# Side-chain changes in an antibody Fv modelled against an immunity 8 family protein

An arginine on one strand of the target, an immunity 8 family protein from Betaproteobacteria, stands out in a site otherwise rich in acidic and hydrophobic residues. The binder was an antibody Fv made of the variable domains of a heavy chain (HC) and a light chain (LC). All structures and binding effects here were model predictions, and experiments might show something different.

Target sequence: MRAQLKEMYSLQIPEMLKDFRPEASRNFGISIRLMIGPEGADQSESFDILVCTPTWIQDRLREEGCIWGRHMLITQEYDYKLILQSLSAYISSCTGKDWDEVANKVARIAAWEFEDYRPLN

Starting Fv: VH: QVQLPESGPRLVKPSETLSLTCSVSGESIDGSFYSWTWIRQHPGKGLEWIGNIWQYFLTSYSPSLKTRLTISIDTSKNQFYLRLNSATAADTAVYYCARLNQRSHPPRDGHNGMDVWGQGTTVTVSS VL: DIVMTQSPLSLPVTPGEPASISCRSSQSLRRHKHHEFLDWYLQKPGQSPQLLIYLASHRASGVPDRFSGSGSGTYFTLKISRVEAEDVGVYYCMQGFFAPYTFGQGTKVEIK

Predicted complex (target, then binder):
Amino acid sequence: MRAQLKEMYSLQIPEMLKDFRPEASRNFGISIRLMIGPEGADQSESFDILVCTPTWIQDRLREEGCIWGRHMLITQEYDYKLILQSLSAYISSCTGKDWDEVANKVARIAAWEFEDYRPLN
Amino acid sequence: QVQLPESGPRLVKPSETLSLTCSVSGESIDGSFYSWTWIRQHPGKGLEWIGNIWQYFLTSYSPSLKTRLTISIDTSKNQFYLRLNSATAADTAVYYCARLNQRSHPPRDGHNGMDVWGQGTTVTVSS
Amino acid sequence: DIVMTQSPLSLPVTPGEPASISCRSSQSLRRHKHHEFLDWYLQKPGQSPQLLIYLASHRASGVPDRFSGSGSGTYFTLKISRVEAEDVGVYYCMQGFFAPYTFGQGTKVEIK
């Protein structure tokens, strides 16, 4: 079983990510929703990743003191094709015997909506 | 079990800052796929979304309020805050905080939407 | 901003009868083939709003099965198969497609 990126979008911006033009291409931070599921199937689950720039991180550190660096893709500027290619490359490398194994590998770079889920015994 | 009581002054003078606290109990405020929302309701009117805060301190505000509005979070206190500068009588309303659940998959007990609300607090702006 | 328009704005009902409320959006609320970013909320008299339906058609936990949601794109419907006295209040649709999130005007449901 292999992971496949089915769609990506942000709940914070009104346009498609391919058409998005941040006010400052070298100073932005947006949360991107990744819909990821098994290759060849219709199912998908939500994974969230912050895409941001070093300048954006610097500004946040000035305000907050420190921030956790989990589930981030750091890029020099907003480049939709580079973001899509980078995410797709990692996601397509996530393989395993079942979906939970695959999803836990994807969870190394993006927050999985069912991370640490345990069924009742 | 998750509860979101709002607190803060019930009377605010014009030109002063309206400040409210939402205290989150029963879960951690820094969980993934939850974000934290302020909504208000003017007397006799409908619901108005006023702002939201996500992970990494990302915020979005209602366009009509954004020049006066700040939403912030303190994970160590498990609280998030509303701050509305230069209050006017038009800001008189019931203010609600809510948890916005942004999970997409119901078969794994996923919810979506504002699935937990505070009880609401009335704020009056008058001299 | 996405404009949400509810109809009717007032809905007098007789207990035991069905009820239907519609909600239209000024643009499509679909971002994924299974996700219509439309919620329904009920505000009972004197209470905070409560979630009834999310993603257009999914009942929230604890919501009776007499409530159902349907629709896609720009047109959505909330149905109550048999209205009970406890169902009175104001019903709101809300789009969660992108911020700023927006509510419909509300539909007041009351016993006639």

Residues were numbered sequentially along each chain, without an antibody numbering scheme. Each design was built from and compared with the reference, the best design up to that point, which was initially the starting Fv.

## HC Ser104 to Asp and LC Phe37 to Glu

HC Ser104, in CDR-H3, hydrogen-bonded to target Ser46 and Glu113, while LC Phe37, in CDR-L1, lay against target Tyr9 and Leu11. With both replaced by acidic residues, predicted binding was essentially unchanged, and the reference was kept.

The aspartate formed a salt bridge with target Arg33 and preserved the backbone hydrogen bond to target Glu113. The glutamate found no stable partner, and a salt bridge between HC Arg108 and target Glu45 disappeared. Gains and losses may have cancelled, although the two changes could not be separated here.

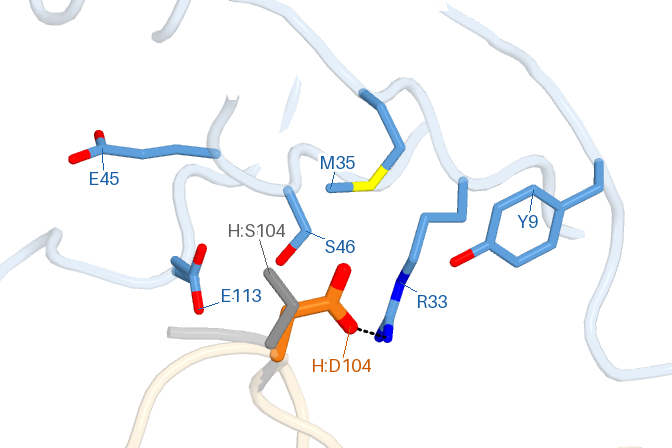
HC Ser104 to Asp near target Arg33, Ser46 and Glu113, with the old side chain in gray, the new one in orange and target residues in blue. Each close-up shows one of several predicted models, with close polar atoms joined by dashes; the description keeps to bonds found in a majority of the models.

## LC Phe37 to Ala

This change removed the LC Phe37 ring from its place beside target Tyr9 and Leu11. The design performed on a par with the reference in silico and was not adopted.

The alanine made no lasting contact with the target. Since the glutamate-containing design had also tolerated loss of the ring, this aromatic contact probably contributed little.

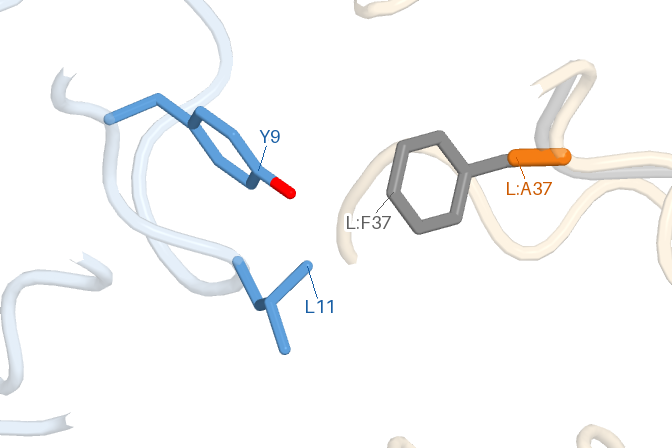
LC Phe37 to Ala, shown with target Tyr9 and Leu11.

## HC Trp54 to Asp

HC Trp54, in CDR-H2, rested against Gln12 in a target loop. Replacing it with aspartate left predicted binding about the same, so the reference stood.

The aspartate did not engage the target. Elsewhere, HC Asp109 reached target Leu120, and HC Arg108 lost its salt bridge to target Glu45. An indole lying against a polar side chain may have offered little to lose.

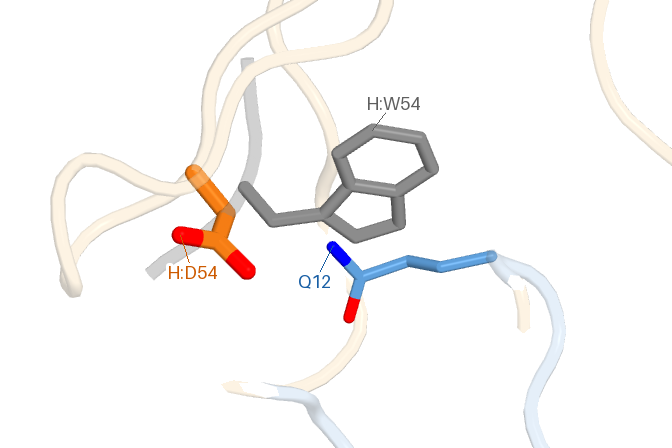
HC Trp54 to Asp, shown with target Gln12.

## HC His105 to Lys and HC Arg108 to Glu

Both positions lay in CDR-H3. HC His105 touched target Glu45 and Phe114 and hydrogen-bonded to target Ser44 and Glu113. HC Arg108 formed salt bridges with target Glu45 and Asp100 and also met Phe114. The double change made no appreciable difference to predicted binding and was set aside.

The lysine stayed against target Glu45 and Phe114 and paired with the Glu45 carboxylate, but lost the histidine's hydrogen bonds. The glutamate had no persistent contact. One positive charge may simply have substituted for another beside this acidic patch.

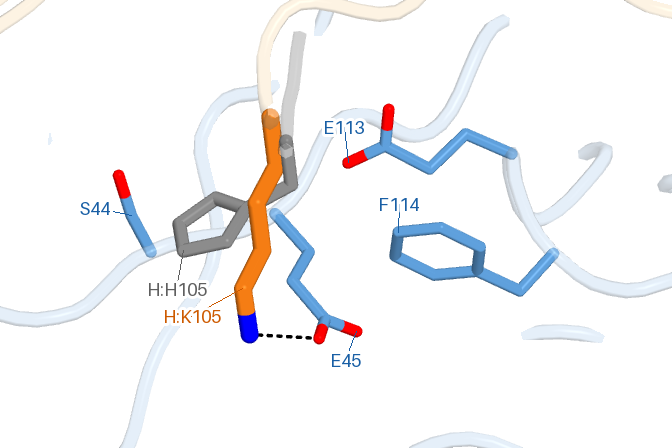
HC His105 to Lys, shown with target Ser44, Glu45, Glu113 and Phe114.

## HC Gln102 to Thr

HC Gln102, in CDR-H3, leaned on target Leu11 and hydrogen-bonded through its backbone to target Arg33. The threonine design outperformed the reference in silico and took its place.

Threonine preserved both interactions and added a side-chain hydrogen bond to target Arg33. Its short, branched side chain carries a hydroxyl and a methyl group, which plausibly suited a position between an arginine and a leucine.

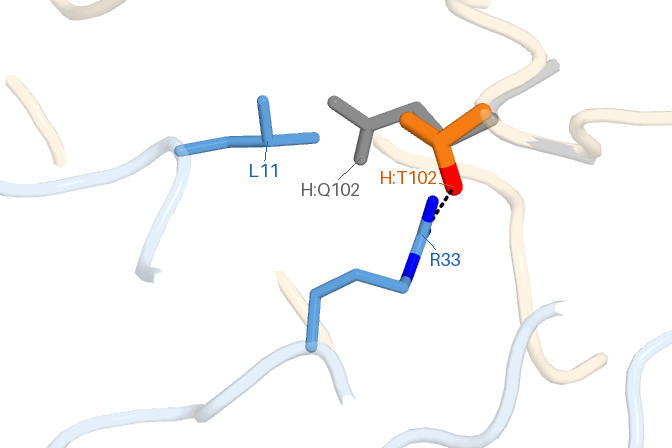
HC Gln102 to Thr, shown with target Leu11 and Arg33.

## LC Lys33 to Arg

LC Lys33, in CDR-L1, formed a salt bridge with target Asp42. With arginine there, predicted binding was comparable, and the HC Thr102 design remained the reference.

The arginine maintained the salt bridge and also lay against the aspartate. Either cation seemed to serve about equally well.

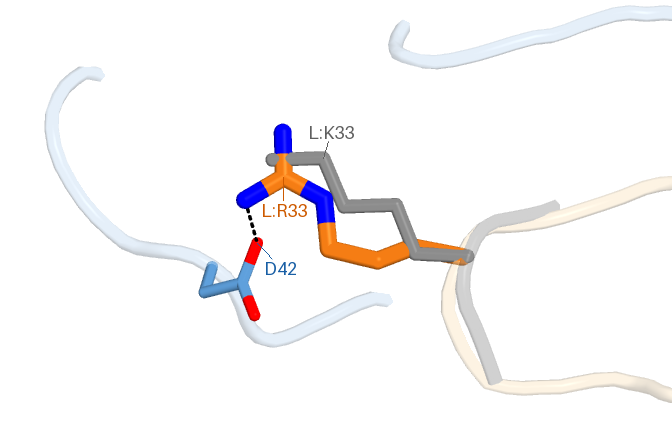
LC Lys33 to Arg, shown with target Asp42.

## LC His32 to Ser

LC His32, in CDR-L1, contacted target Glu7 and Met35, hydrogen-bonding to Glu7 through its backbone and to target Ser44 through its side chain. The serine design neither outperformed nor underperformed the reference in silico and was not retained.

Serine only grazed target Glu7, but neighbouring LC His34 gained a hydrogen bond to target Asp42, and LC Lys33 made closer contact with the same residue. The loop may have compensated by shifting its contacts.

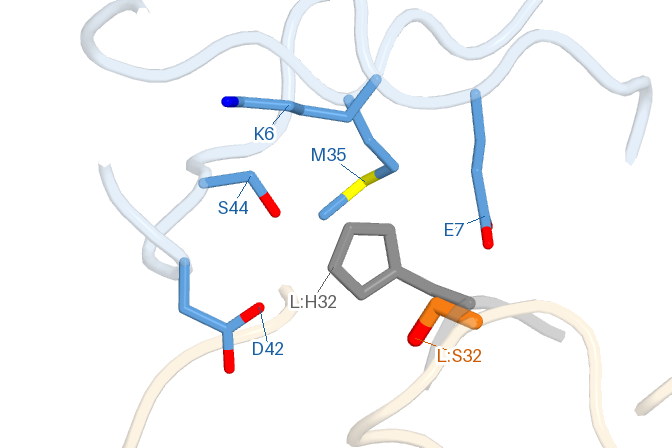
LC His32 to Ser, shown with target Lys6, Glu7, Met35, Asp42 and Ser44.

## HC Ser104 to Tyr

This change put an aromatic ring in place of the HC Ser104 side chain, which hydrogen-bonded to target Ser46 and Glu113. Predicted binding held steady, and serine was kept.

Tyrosine exchanged those side-chain bonds for contact with target Met35. The backbone bond to target Glu113 persisted with serine, aspartate and tyrosine alike, suggesting that the main chain mattered more here than the side chain.

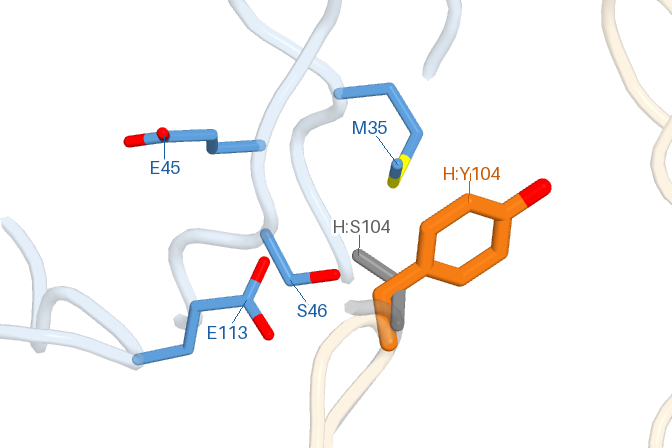
HC Ser104 to Tyr, shown with target Met35, Glu45, Ser46 and Glu113.

## HC Thr102 to Ser

HC Thr102 touched target Leu11 and made backbone and side-chain hydrogen bonds to target Arg33. Changing it to serine reduced predicted binding, so threonine stayed.

Serine retained the bonds to target Arg33 but no longer reached Leu11. Glutamine had offered the leucine contact without the side-chain bond, and serine offered the reverse. The advantage of threonine therefore appeared to lie in supplying both.

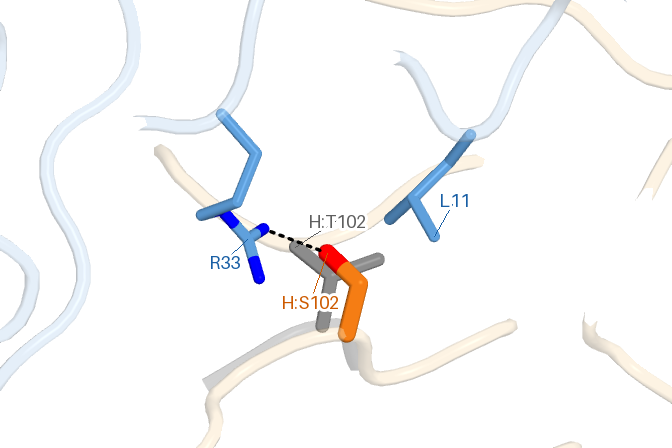
HC Thr102 to Ser, shown with target Leu11 and Arg33.

## HC Phe33 to Tyr and HC Phe57 to Leu

HC Phe33, in CDR-H1, sat among target Arg33, Ser46, Phe47, Asp48, Ala111, Trp112 and Glu113. HC Phe57, in CDR-H2, lay against the helical target residues Arg60 and Glu64. The combined design underperformed in silico, and neither change was carried forward.

The tyrosine occupied the same pocket and hydrogen-bonded to the target Asp48 side chain and the backbone of target Ser46, Phe47, Asp48 and Ala111. The leucine kept only target Glu64. The new bonds may not have repaid the cost of fitting and desolvating a hydroxyl in an enclosed space, but neither change was tested alone.

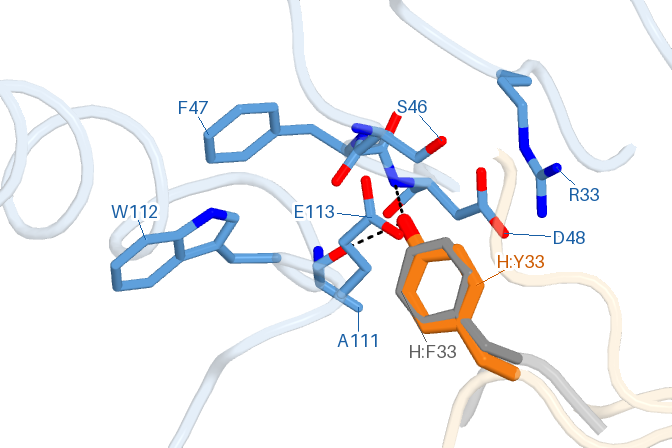
HC Phe33 to Tyr, shown with target Arg33, Ser46, Phe47, Asp48, Ala111, Trp112 and Glu113.

## HC Phe57 to Gly and HC Arg108 to Pro

HC Phe57 contacted target Arg60 and Glu64, whereas HC Arg108 had no stable target partner in the current reference. Glycine and proline together left predicted binding largely unaltered and were not adopted.

The glycine lost contact with the helix, and the proline only brushed target Tyr117. Tolerance of this deeper truncation at HC position 57 suggested, without proving it, that the tyrosine had been the liability in the preceding design.

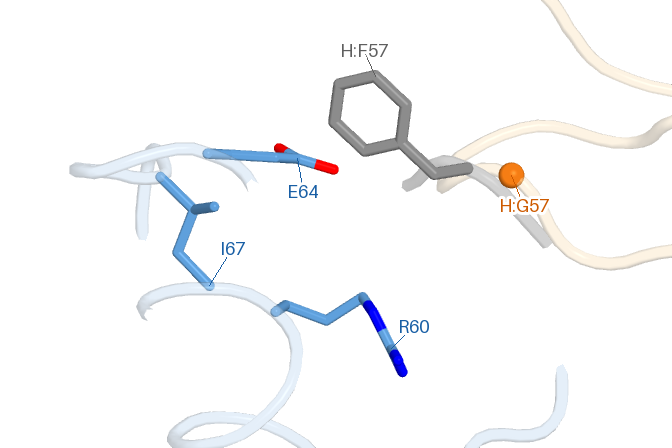
HC Phe57 to Gly, shown with target Arg60, Glu64 and Ile67.

## LC His32 to Val and LC Lys33 to Ser

LC His32 engaged target Glu7, Met35 and Ser44, and LC Lys33 paired with target Asp42. Predicted binding was improved when both were replaced, and this design became the reference.

The valine kept the backbone hydrogen bond and contact with target Glu7. The serine gave up the salt bridge, bonded to Glu7 through both backbone and side chain, and took over the contact with target Met35. HC Ser60 also gained a hydrogen bond to the backbone of target Gln12. The smaller residues may have let CDR-L1 settle against the strand carrying target Glu7, although neither change could be credited individually.

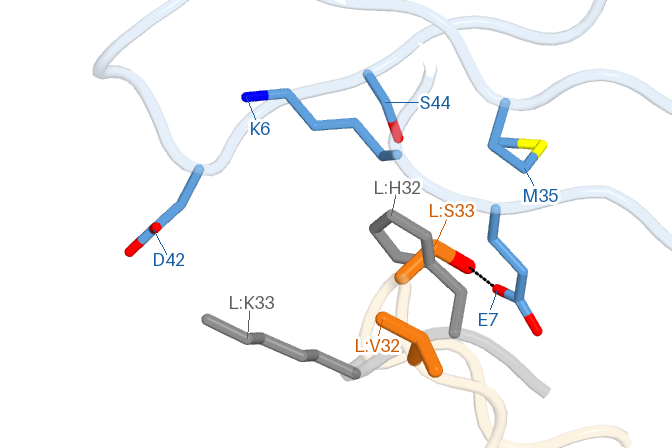
LC His32 to Val and LC Lys33 to Ser, shown with target Lys6, Glu7, Met35, Asp42 and Ser44.

## HC Arg103 to Ser

HC Arg103, in CDR-H3, made only marginal contact with target Glu113 in this reference. Serine produced no clear shift in predicted binding, and arginine was retained.

The serine hydrogen-bonded to target Glu113, and HC Arg108 came against target Phe114. These added contacts did not account for the neutral result.

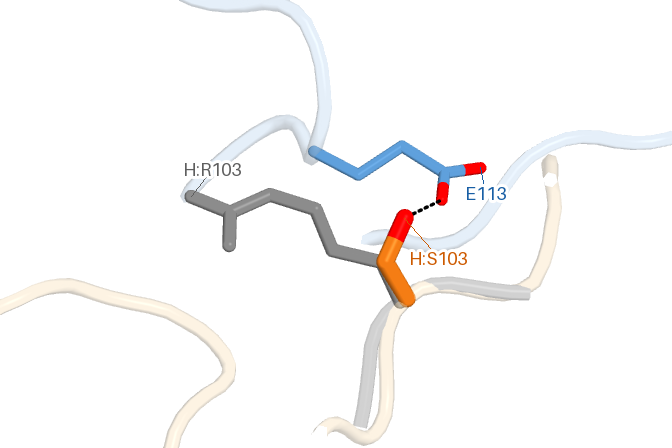
HC Arg103 to Ser, shown with target Glu113.

## LC Ala99 to Val

LC Ala99, in CDR-L3, lightly touched target Gln12, Ile13 and Pro14. With valine in its place, the design outperformed the reference in silico and replaced it.

Valine fitted against target Ile13 and Pro14, while HC Tyr56 lost contact with target Met72 and HC Leu58 with target Ser31. The larger nonpolar side chain probably covered a hydrophobic stretch of loop that alanine had scarcely reached.

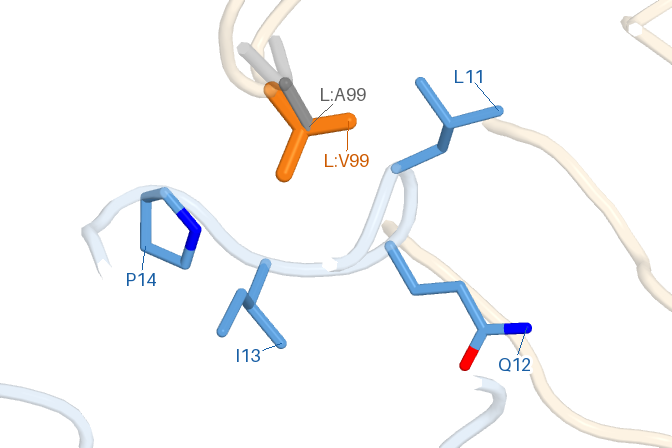
LC Ala99 to Val, shown with target Leu11, Gln12, Ile13 and Pro14.

## The resulting Fv

The best design overall carried HC Gln102 to Thr, LC His32 to Val, LC Lys33 to Ser and LC Ala99 to Val. It outperformed the starting Fv by a wide margin in silico, and its interface was predicted with confidence.

Final Fv: VH: QVQLPESGPRLVKPSETLSLTCSVSGESIDGSFYSWTWIRQHPGKGLEWIGNIWQYFLTSYSPSLKTRLTISIDTSKNQFYLRLNSATAADTAVYYCARLNTRSHPPRDGHNGMDVWGQGTTVTVSS VL: DIVMTQSPLSLPVTPGEPASISCRSSQSLRRVSHHEFLDWYLQKPGQSPQLLIYLASHRASGVPDRFSGSGSGTYFTLKISRVEAEDVGVYYCMQGFFVPYTFGQGTKVEIK

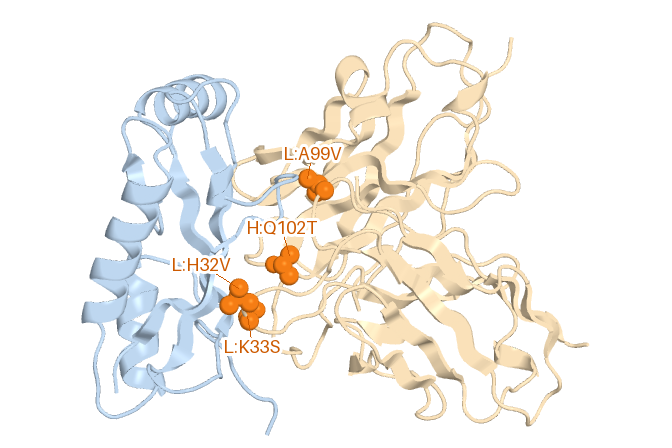
The whole final complex, with the target in pale blue, the binder in pale orange and side chains that differ from the start as orange spheres.

## What the predictions favored at this site

The predictions favored compact side chains matched to their immediate neighbours. HC position 102 did best with threonine, which both hydrogen-bonded to target Arg33 and touched Leu11. LC position 99 benefited from a branched hydrophobic residue against target Ile13 and Pro14. LC Val32 and Ser33 were favored as a pair, with hydrogen bonds to target Glu7. The modelled interface also rested on HC Phe33 in the pocket beside target Trp112, and on backbone bonds from HC Ser104 and His105 to target Glu113.

Aromatic rings at HC positions 54 and 57 and LC position 37 appeared dispensable, and designs with new or exchanged salt bridges brought no predicted gain. The changes to avoid were shrinking HC Thr102 to serine and, less certainly, adding a hydroxyl to HC Phe33.